Reading an antibody interface with a DUF2555 protein

The target is a DUF2555 domain-containing protein from Cyanophyceae, the cyanobacteria. Its modelled binding site combines a helical surface, bearing aromatic, aliphatic and charged side chains, with an acidic loop near the end of the sequence.

Target sequence: MTAFSLGQLNVSTLTETDIAELATRLEQDAYTNAFEGLKDWHLLRAIAFQRPELVEQYLYLLDLEAYDES

Starting antibody Fv: VH: EVQLVESGGALVQPGRSLRLSCAASGFTFEDYWMHWVRQAPGKGLEWVSGIYGDDIFTGYADSVKGRFTISRDNAKNSLYLQVNSLRAEDTALYYCVKEDIHYRGGRRVSAHFDYWGQGTLVTVSS VL: DIVMTQFPLSLPVTPGEPASISCRSSQSLLLRGGNNLLDWYLQKPGQSPQLLIYLGSNRFSGVPDRFSGSGSGTDFTLKISRVEAEDVGVYYCMQNRGRPTFGQGTRLEIK

Computed backbone of the complex, before any changes:
Amino acid sequence: MTAFSLGQLNVSTLTETDIAELATRLEQDAYTNAFEGLKDWHLLRAIAFQRPELVEQYLYLLDLEAYDES
Amino acid sequence: EVQLVESGGALVQPGRSLRLSCAASGFTFEDYWMHWVRQAPGKGLEWVSGIYGDDIFTGYADSVKGRFTISRDNAKNSLYLQVNSLRAEDTALYYCVKEDIHYRGGRRVSAHFDYWGQGTLVTVSS
Amino acid sequence: DIVMTQFPLSLPVTPGEPASISCRSSQSLLLRGGNNLLDWYLQKPGQSPQLLIYLGSNRFSGVPDRFSGSGSGTDFTLKISRVEAEDVGVYYCMQNRGRPTFGQGTRLEIK
């Protein structure tokens, strides 16, 4: 099930297994649709805001490219 | 042009509540994290709260958790902060802040807190 | 939360001279791709903060090249190669690898 696409997912109900699966998807970065990767990125960040203890070991996965102004 | 205009700040007694608003324009509001950052008079910056998408993806600083509620109305391009049980230490200028995280050339890019409003002043005094 | 510590807190400078502001985080801000989730902001007198440097070393649009950011992991530096009068204000470092937190600010003044 795609938890993020439901729009009603409560971050407080995510389990350690759910978070480990999220981290695995972000680590592999094998998304066929780049939009799905961005959704997983936002989800990890929201978990970091609400329940940082659950994702401290995964924060390195928030990798982004620098904004290029030129 | 990106514009963020805050309102709703006032002088209030401790224990009271206010609702702060931010009218946004010049970008696709619903696509971005929005934040409230405050600054007590003569002091530094303190992140207060952030929100993405709808009311599920929210976060709060420990100093306001349980008392403040961030929300947004994407149809009205508006960000809100309900500030309850106000204390003297909540006295501050409250900024509405846009964060930029998006695709560019098929990659995720960020320019973090790229636009700030002018702020709305909340003064909590007996 | 990640604690951000700046020094100095007050920095008087003669125009034309260089300036250097340090920021230290209580945890590494380095991501696996080599970026650091560390921003620098300037708040000029009477104005809202404005972004100067993001991801450790990238200048935001319109920021003069006399501003540069460097450092990695837990230790970061903002340098101004030649201070101008318009550079007066309070400089803040910020991280958002976790919940966003700011340094205490460094007040740059012309002496």
């Amino acid at each position: 099930m795609t938890a993020f696409s439901l729009g009603q997912l409560n971050v407080s109900t995510l389990t350690e297994t759910d978070i480990a699966e999220l981290a695995t998807r972000l680590e592999q970065d094998a998304y066929t649709n780049a939009f799905e990767g961005l959704k997983d990125w936002h989800l990890l960040r929201a978990i970091a805001f609400q329940r940082p203890e659950l994702v401290e070991q995964y924060l390195y996965l928030l990798d982004l490219e620098a904004y290029d102004e030129s | 042009e990106v514009q963020l205009v805050e309102s709703g700040g006032a002088l209030v007694q401790p224990g009271r509540s206010l609702r702060l608003s931010c009218a946004a324009s010049g970008f696709t509001f619903e696509d971005y994290w929005m934040h409230w950052v405050r600054q007590a008079p003569g002091k530094g910056l303190e992140w207060v709260s952030g929100i993405y998408g709808d009311d599920i993806f929210t976060g709060y600083a420990d100093s306001v958790k349980g008392r403040f509620t961030i929300s947004r109305d994407n149809a009205k391009n508006s960000l809100y902060l309900q500030v309850n049980s106000l204390r003297a230490e909540d006295t501050a200028l409250y900024y509405c802040v846009k964060e930029d995280i998006h695709y560019r050339g098929g990659r995720r890019v960020s320019a973090h807190f790229d636009y700030w409003g002018q702020g709305t002043l909340v003064t909590v005094s007996s | 939360d990640i604690v951000m510590t700046q020094f100095p807190l007050s920095l008087p400078v003669t125009p034309g001279e260089p300036a250097s502001i340090s920021c230290r985080s209580s945890q590494s801000l380095l991501l696996r791709g080599g970026n650091n989730l560390l921003d620098w902001y300037l708040q000029k007198p009477g104005q809202s903060p404005q972004l100067l440097i993001y991801l450790g070393s990238n200048r935001f649009s319109g920021v003069p090249d006399r501003f540069s950011g460097s450092g990695s992991g837990t230790d970061f530096t903002l340098k101004i190669s030649r201070v101008e009068a318009e550079d007066v204000g309070v400089y803040y470092c910020m991280q958002n690898r976790g919940r966003p937190t700011f340094g205490q600010g460094t007040r740059l003044e012309i002496k």

Every structure and binding outcome here is computed, not measured. Residues are numbered sequentially along each chain, without an antibody numbering scheme. Each mutant is compared with the parent sequence, meaning the best design so far.

If the heavy-chain Y103D mutant were made, would it lose grip on the target?

Result: No, its grip is predicted to tighten greatly. In CDR-H3, the tyrosine rests against target A34 and L38, which the shorter aspartate only grazes. Elsewhere, heavy-chain A111 now meets target L64, and light-chain R32 gains a backbone hydrogen bond with target Y60 and contact with L61. Removing the bulky ring may let the antibody settle better. Y103D joins the parent sequence.

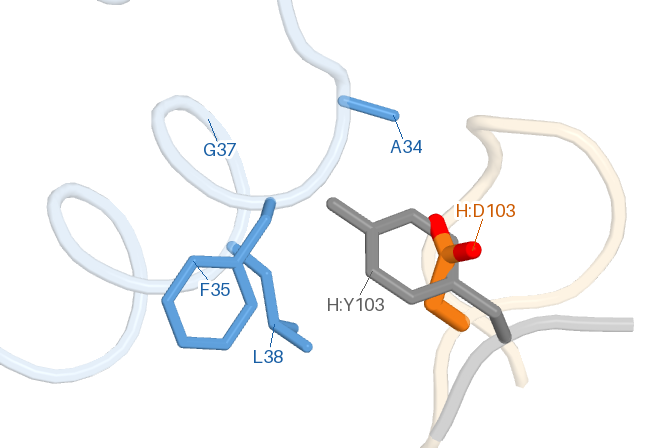
Heavy-chain Y103D, with the old side chain in gray, the new one in orange, and target A34, F35, G37 and L38 in blue. In every panel, a dashed line is a polar contact in that particular model; the text goes by what most predictions agree on, which may be fewer bonds.

Claim: the heavy-chain I56D mutant is a better binder than the parent sequence. Agree or disagree?

Result: Disagree; predicted binding is about equal. This CDR-H2 residue loses its packing against target G7 and L9 but keeps its backbone hydrogen bond to target Q50, while heavy-chain I101 picks up target L64. The isoleucine's hydrophobic contacts appear dispensable. The parent sequence stays.

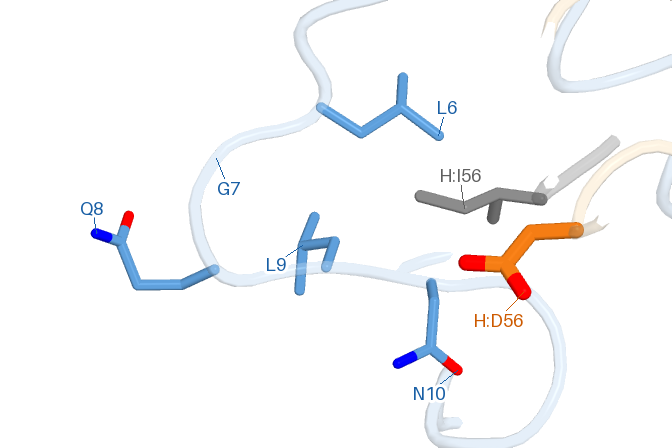
Heavy-chain I56D beside target residues L6 through N10.

Does heavy-chain Y52M/F57R compromise recognition of the target?

Result: Yes, modelled recognition is compromised. In CDR-H2, methionine still touches target H42 but lacks tyrosine's hydrogen bond to it, and heavy-chain W33 loses its bond to H42 too. Phenylalanine covers target L6, L9, H42, L43 and A46, whereas arginine reaches G7 and A46. A charge probably suits this largely hydrophobic patch poorly, but either substitution could be responsible. Neither is kept.

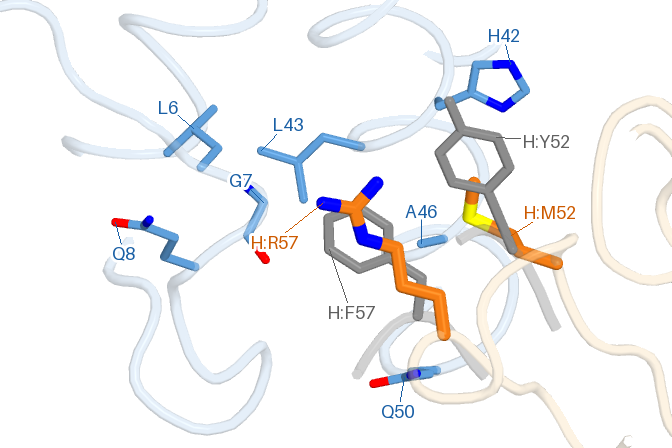
Heavy-chain Y52M/F57R with target L6, G7, H42, L43, A46 and Q50.

Does binding to the target get worse or better with heavy-chain E99Q?

Result: Much worse, the prediction says. The CDR-H3 glutamate forms a salt bridge with R45 on the target's helical surface. Glutamine, similar in size but neutral, only brushes target W41 and R45. Among other changes, heavy-chain R107 switches its salt bridge from target E65 to D29. The negative charge facing R45 seems important, and E99 stays.

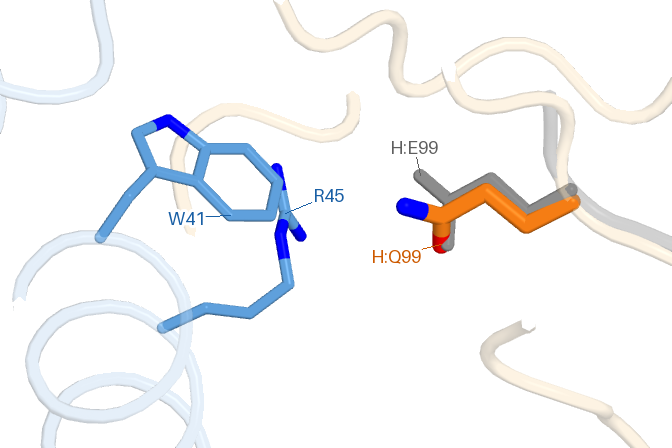
Heavy-chain E99Q with target W41 and R45.

Is the effect of heavy-chain W33F/R107N on interface affinity enhancing, neutral or detrimental?

Result: Strongly detrimental, as computed. In the parent sequence, W33 in CDR-H1 hydrogen-bonds to target H42 and lies against R45 and F49, while R107 in CDR-H3 forms a salt bridge with target E65. Phenylalanine lacks the indole's hydrogen-bond donor, and asparagine lacks the charge. The mutant cannot be placed reliably on the target, so contacts cannot apportion the damage. Both substitutions are dropped.

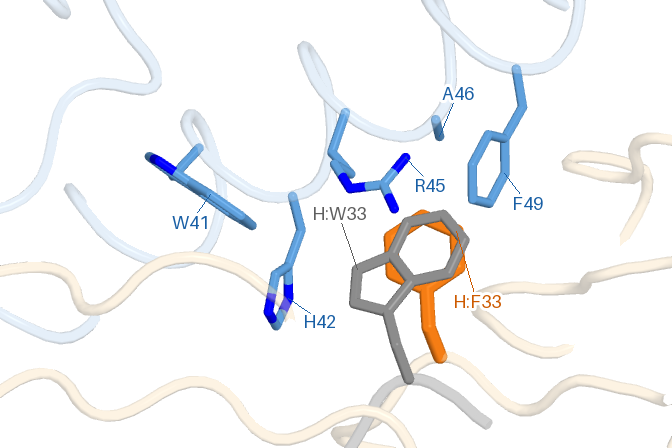
Heavy-chain W33F with target W41, H42, R45, A46 and F49.

If the light-chain N35Q mutant were made, would it lose grip on the target?

Result: Yes, its grip is expected to loosen sharply. The CDR-L1 asparagine hydrogen-bonds to the backbone of target L64, while glutamine finds no lasting contact. The antibody shifts: light-chain L31 leaves target Y60 and L62 for L64, and heavy-chain S110 loses its backbone bond with target E65. A new salt bridge from light-chain R97 to target D63 does not compensate. One extra methylene probably misplaces the amide, and N35 stays.

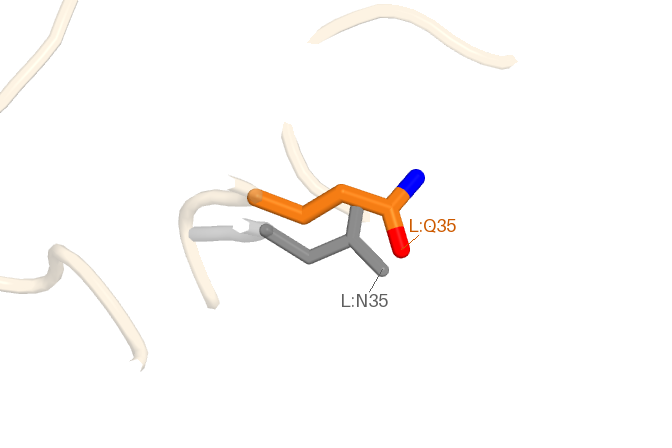
Light-chain N35Q, with the old binder superimposed on the new pose and no target residue near enough to draw.

Claim: the heavy-chain W33D mutant binds better than the parent sequence. Agree or disagree?

Result: Disagree; it is predicted to bind far worse. Aspartate gains a salt bridge with target R45 but gives up the hydrogen bond to H42 and the packing against R45 and F49. Heavy-chain Y52 also loses its bond to target H42, and heavy-chain F57 comes off target H42 and L43. An ion pair apparently cannot replace a broad ring that may also support its neighbours. W33 stays.

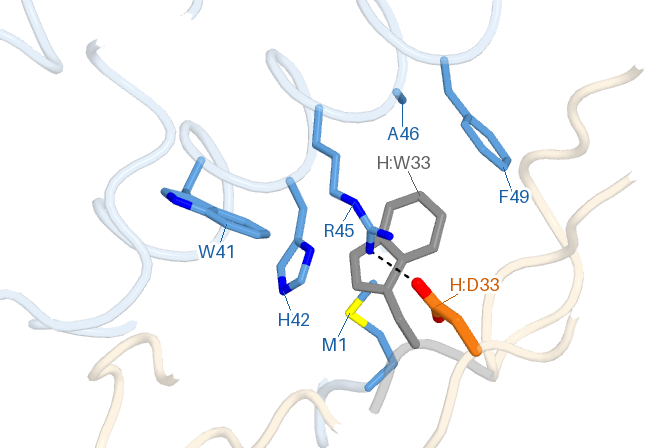
Heavy-chain W33D among target W41, H42, R45, A46 and F49.

Does heavy-chain S110M compromise recognition of the target?

Result: No, predicted recognition is essentially unaffected. This CDR-H3 position exchanges a backbone hydrogen bond with target E65 for packing against target W41, a natural partner for methionine. Contacts elsewhere with target G7, L64 and A66 lapse. Gain and losses may roughly cancel, and the parent sequence is unchanged.

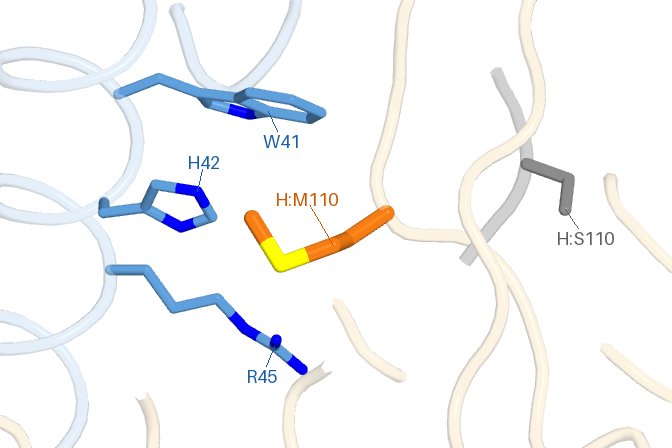
Heavy-chain S110M with target W41, H42 and R45, the old binder superimposed on the new pose.

Does binding get worse or better with heavy-chain D54N?

Result: Most likely neither, by the prediction. The CDR-H2 aspartate only skims target L6, and asparagine has no consistent partner. Packing around target L64 rearranges, but the charge at this peripheral position seems to matter little. The substitution is not kept.

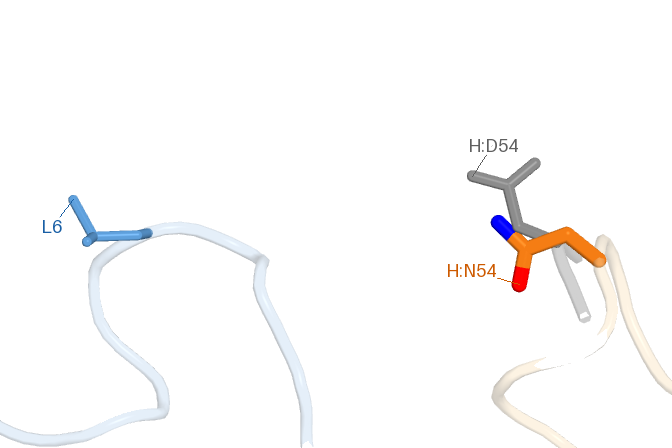
Heavy-chain D54N near target L6.

How would you classify the effect of heavy-chain G59Y on affinity: enhancing, neutral or detrimental?

Result: Detrimental, by a large predicted margin. This CDR-H2 glycine sits just within reach of target F49, which heavy-chain and light-chain residues already surround. A tyrosine may overcrowd that space, although the mutant yields no trustworthy bound structure to confirm it. G59 stays.

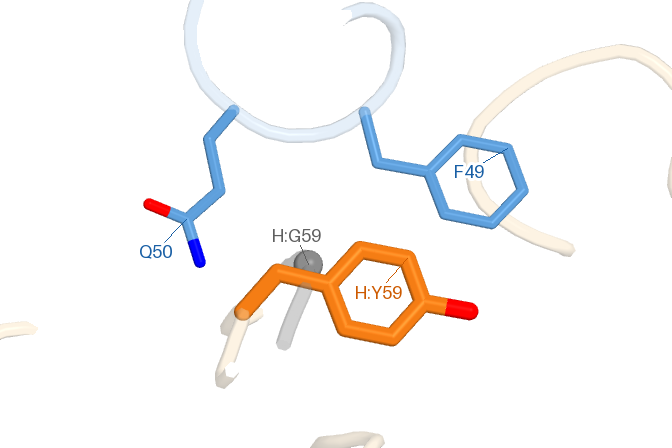
Heavy-chain G59Y with target F49 and Q50.

If the heavy-chain T58P/D103Y mutant were made, would it lose grip on the target?

Result: Yes, its modelled grip loosens greatly, and its placement becomes uncertain. The backbone of T58 in CDR-H2 hydrogen-bonds to target Q50, an arrangement that rigid proline, lacking an amide hydrogen, could disturb. D103Y restores the tyrosine whose removal helps near target A34 and L38. Both may contribute, but proline's own effect is not isolated. Neither is kept.

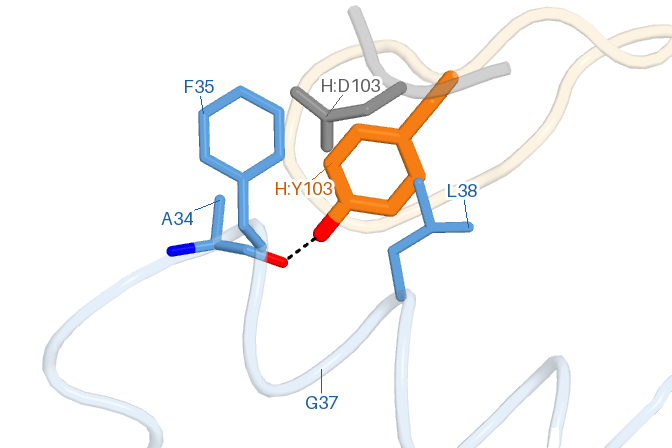
Heavy-chain D103Y with target A34, F35, G37 and L38.

Claim: heavy-chain I101L/R107Y makes a better binder than the parent sequence. Agree or disagree?

Result: Disagree; computed binding is about equal. In CDR-H3, position 101 lets go of target W41, and position 107 loses its packing and salt bridge with target E65. Heavy-chain R108 also loses its contacts with target L38, W41 and E65. The contacts do not explain why so much loss costs so little. The parent sequence stays.

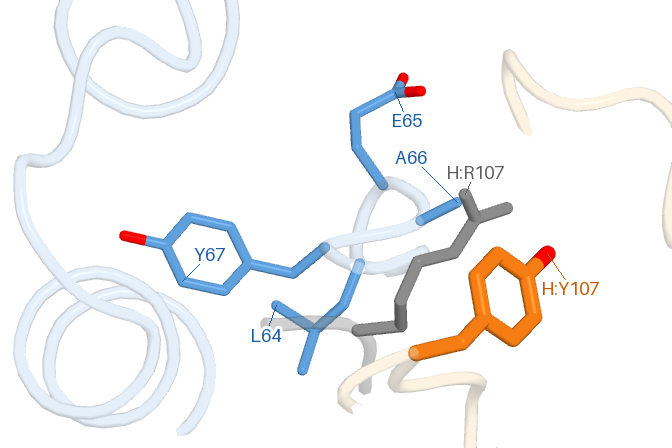
Heavy-chain R107Y beside target L64, E65, A66 and Y67.

Does heavy-chain R108K compromise recognition of the target?

Result: No, recognition is expected to hold steady. Lysine preserves this CDR-H3 position's packing against target L38 and W41 and its backbone bond with E65, and adds contact with L64. Either long, positive side chain seems to serve. R108 is retained.

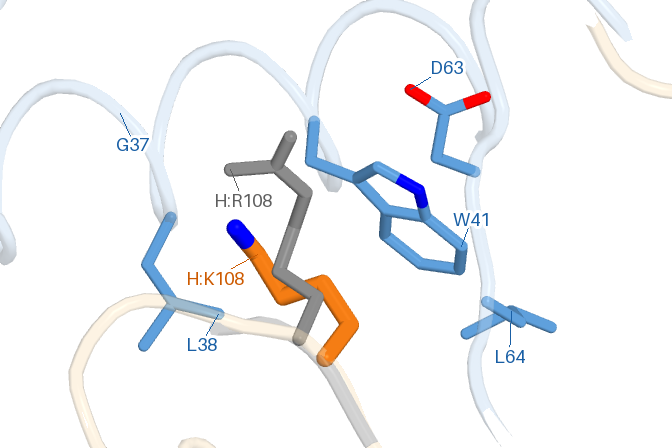
Heavy-chain R108K with target G37, L38, W41, D63 and L64.

Does binding get worse or better with heavy-chain E99K/R107K?

Result: Far worse in the prediction, with no dependable bound arrangement. Within CDR-H3, R107K conserves the charge that pairs with target E65, while E99K puts a positive charge where glutamate pairs with target R45. Repulsion there would fit the E99Q outcome, but the two lysines are not tested separately. Both are dropped.

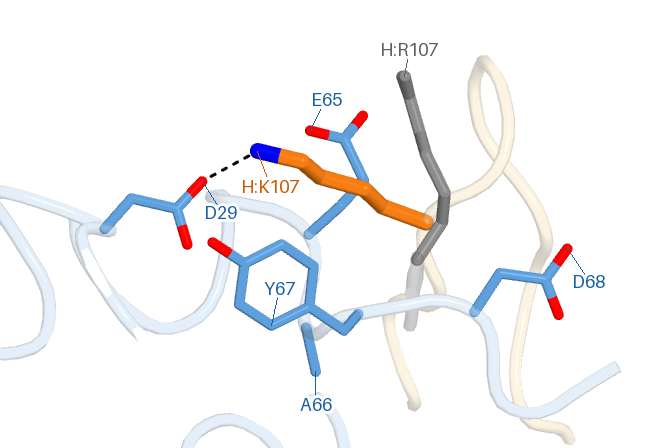
Heavy-chain R107K with target D29 and E65 through D68.

Is the effect of heavy-chain Y32K/H112Q on affinity enhancing, neutral or detrimental?

Result: Enhancing, as modelled. Neither tyrosine nor lysine at position 32 in CDR-H1 holds a contact with the target. In CDR-H3, H112 has none either, and glutamine just grazes target L64. Heavy-chain S110 replaces A111 against that leucine, and light-chain R32 loses packing with target D63. These small changes do not explain the gain or show which substitution supplies it. Both are carried forward.

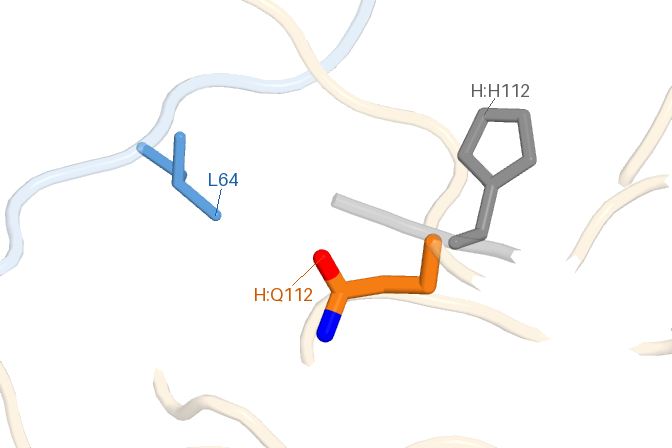
Heavy-chain H112Q near target L64.

The best design overall carries heavy-chain Y32K/Y103D/H112Q. It is predicted to bind far better than the starting antibody, with moderate confidence in the modelled interface.

Final sequence: VH: EVQLVESGGALVQPGRSLRLSCAASGFTFEDKWMHWVRQAPGKGLEWVSGIYGDDIFTGYADSVKGRFTISRDNAKNSLYLQVNSLRAEDTALYYCVKEDIHDRGGRRVSAQFDYWGQGTLVTVSS VL: DIVMTQFPLSLPVTPGEPASISCRSSQSLLLRGGNNLLDWYLQKPGQSPQLLIYLGSNRFSGVPDRFSGSGSGTDFTLKISRVEAEDVGVYYCMQNRGRPTFGQGTRLEIK

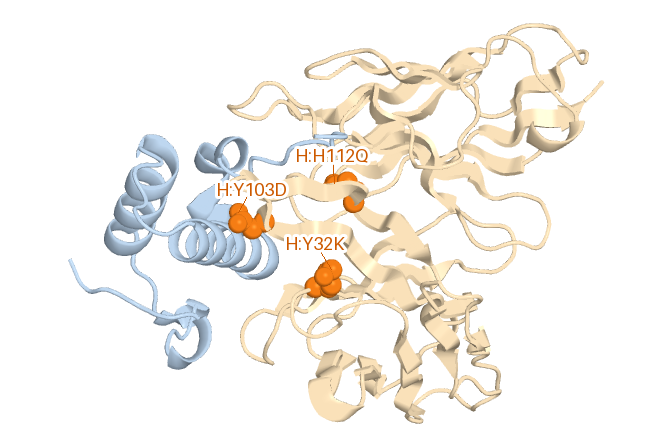
The whole final complex, with the target in pale blue, the binder in pale orange, and the heavy-chain Y32K/Y103D/H112Q side chains as orange spheres.

On the target's helical surface, the predictions favor a negative charge at heavy-chain 99 facing target R45, tryptophan at heavy-chain 33 spanning target H42, R45 and F49, and glycine at heavy-chain 59 beside target F49. They also favor keeping the aromatic heavy-chain Y52 and F57, judged as a pair. Along the acidic loop, they favor the short amide of light-chain N35 against the backbone of target L64. At the edges, they prefer aspartate to tyrosine at heavy-chain 103, and heavy-chain K32 and Q112 together.

Heavy-chain positions 54, 56, 108 and 110 tolerate the substitutions tried, and heavy-chain I101L/R107Y is tolerated too, so a visible contact is not always a necessary one. The predictions argue against removing the charge that faces target R45, trading away the rings around target H42, adding bulk beside target F49, or lengthening the amide that meets the backbone of target L64.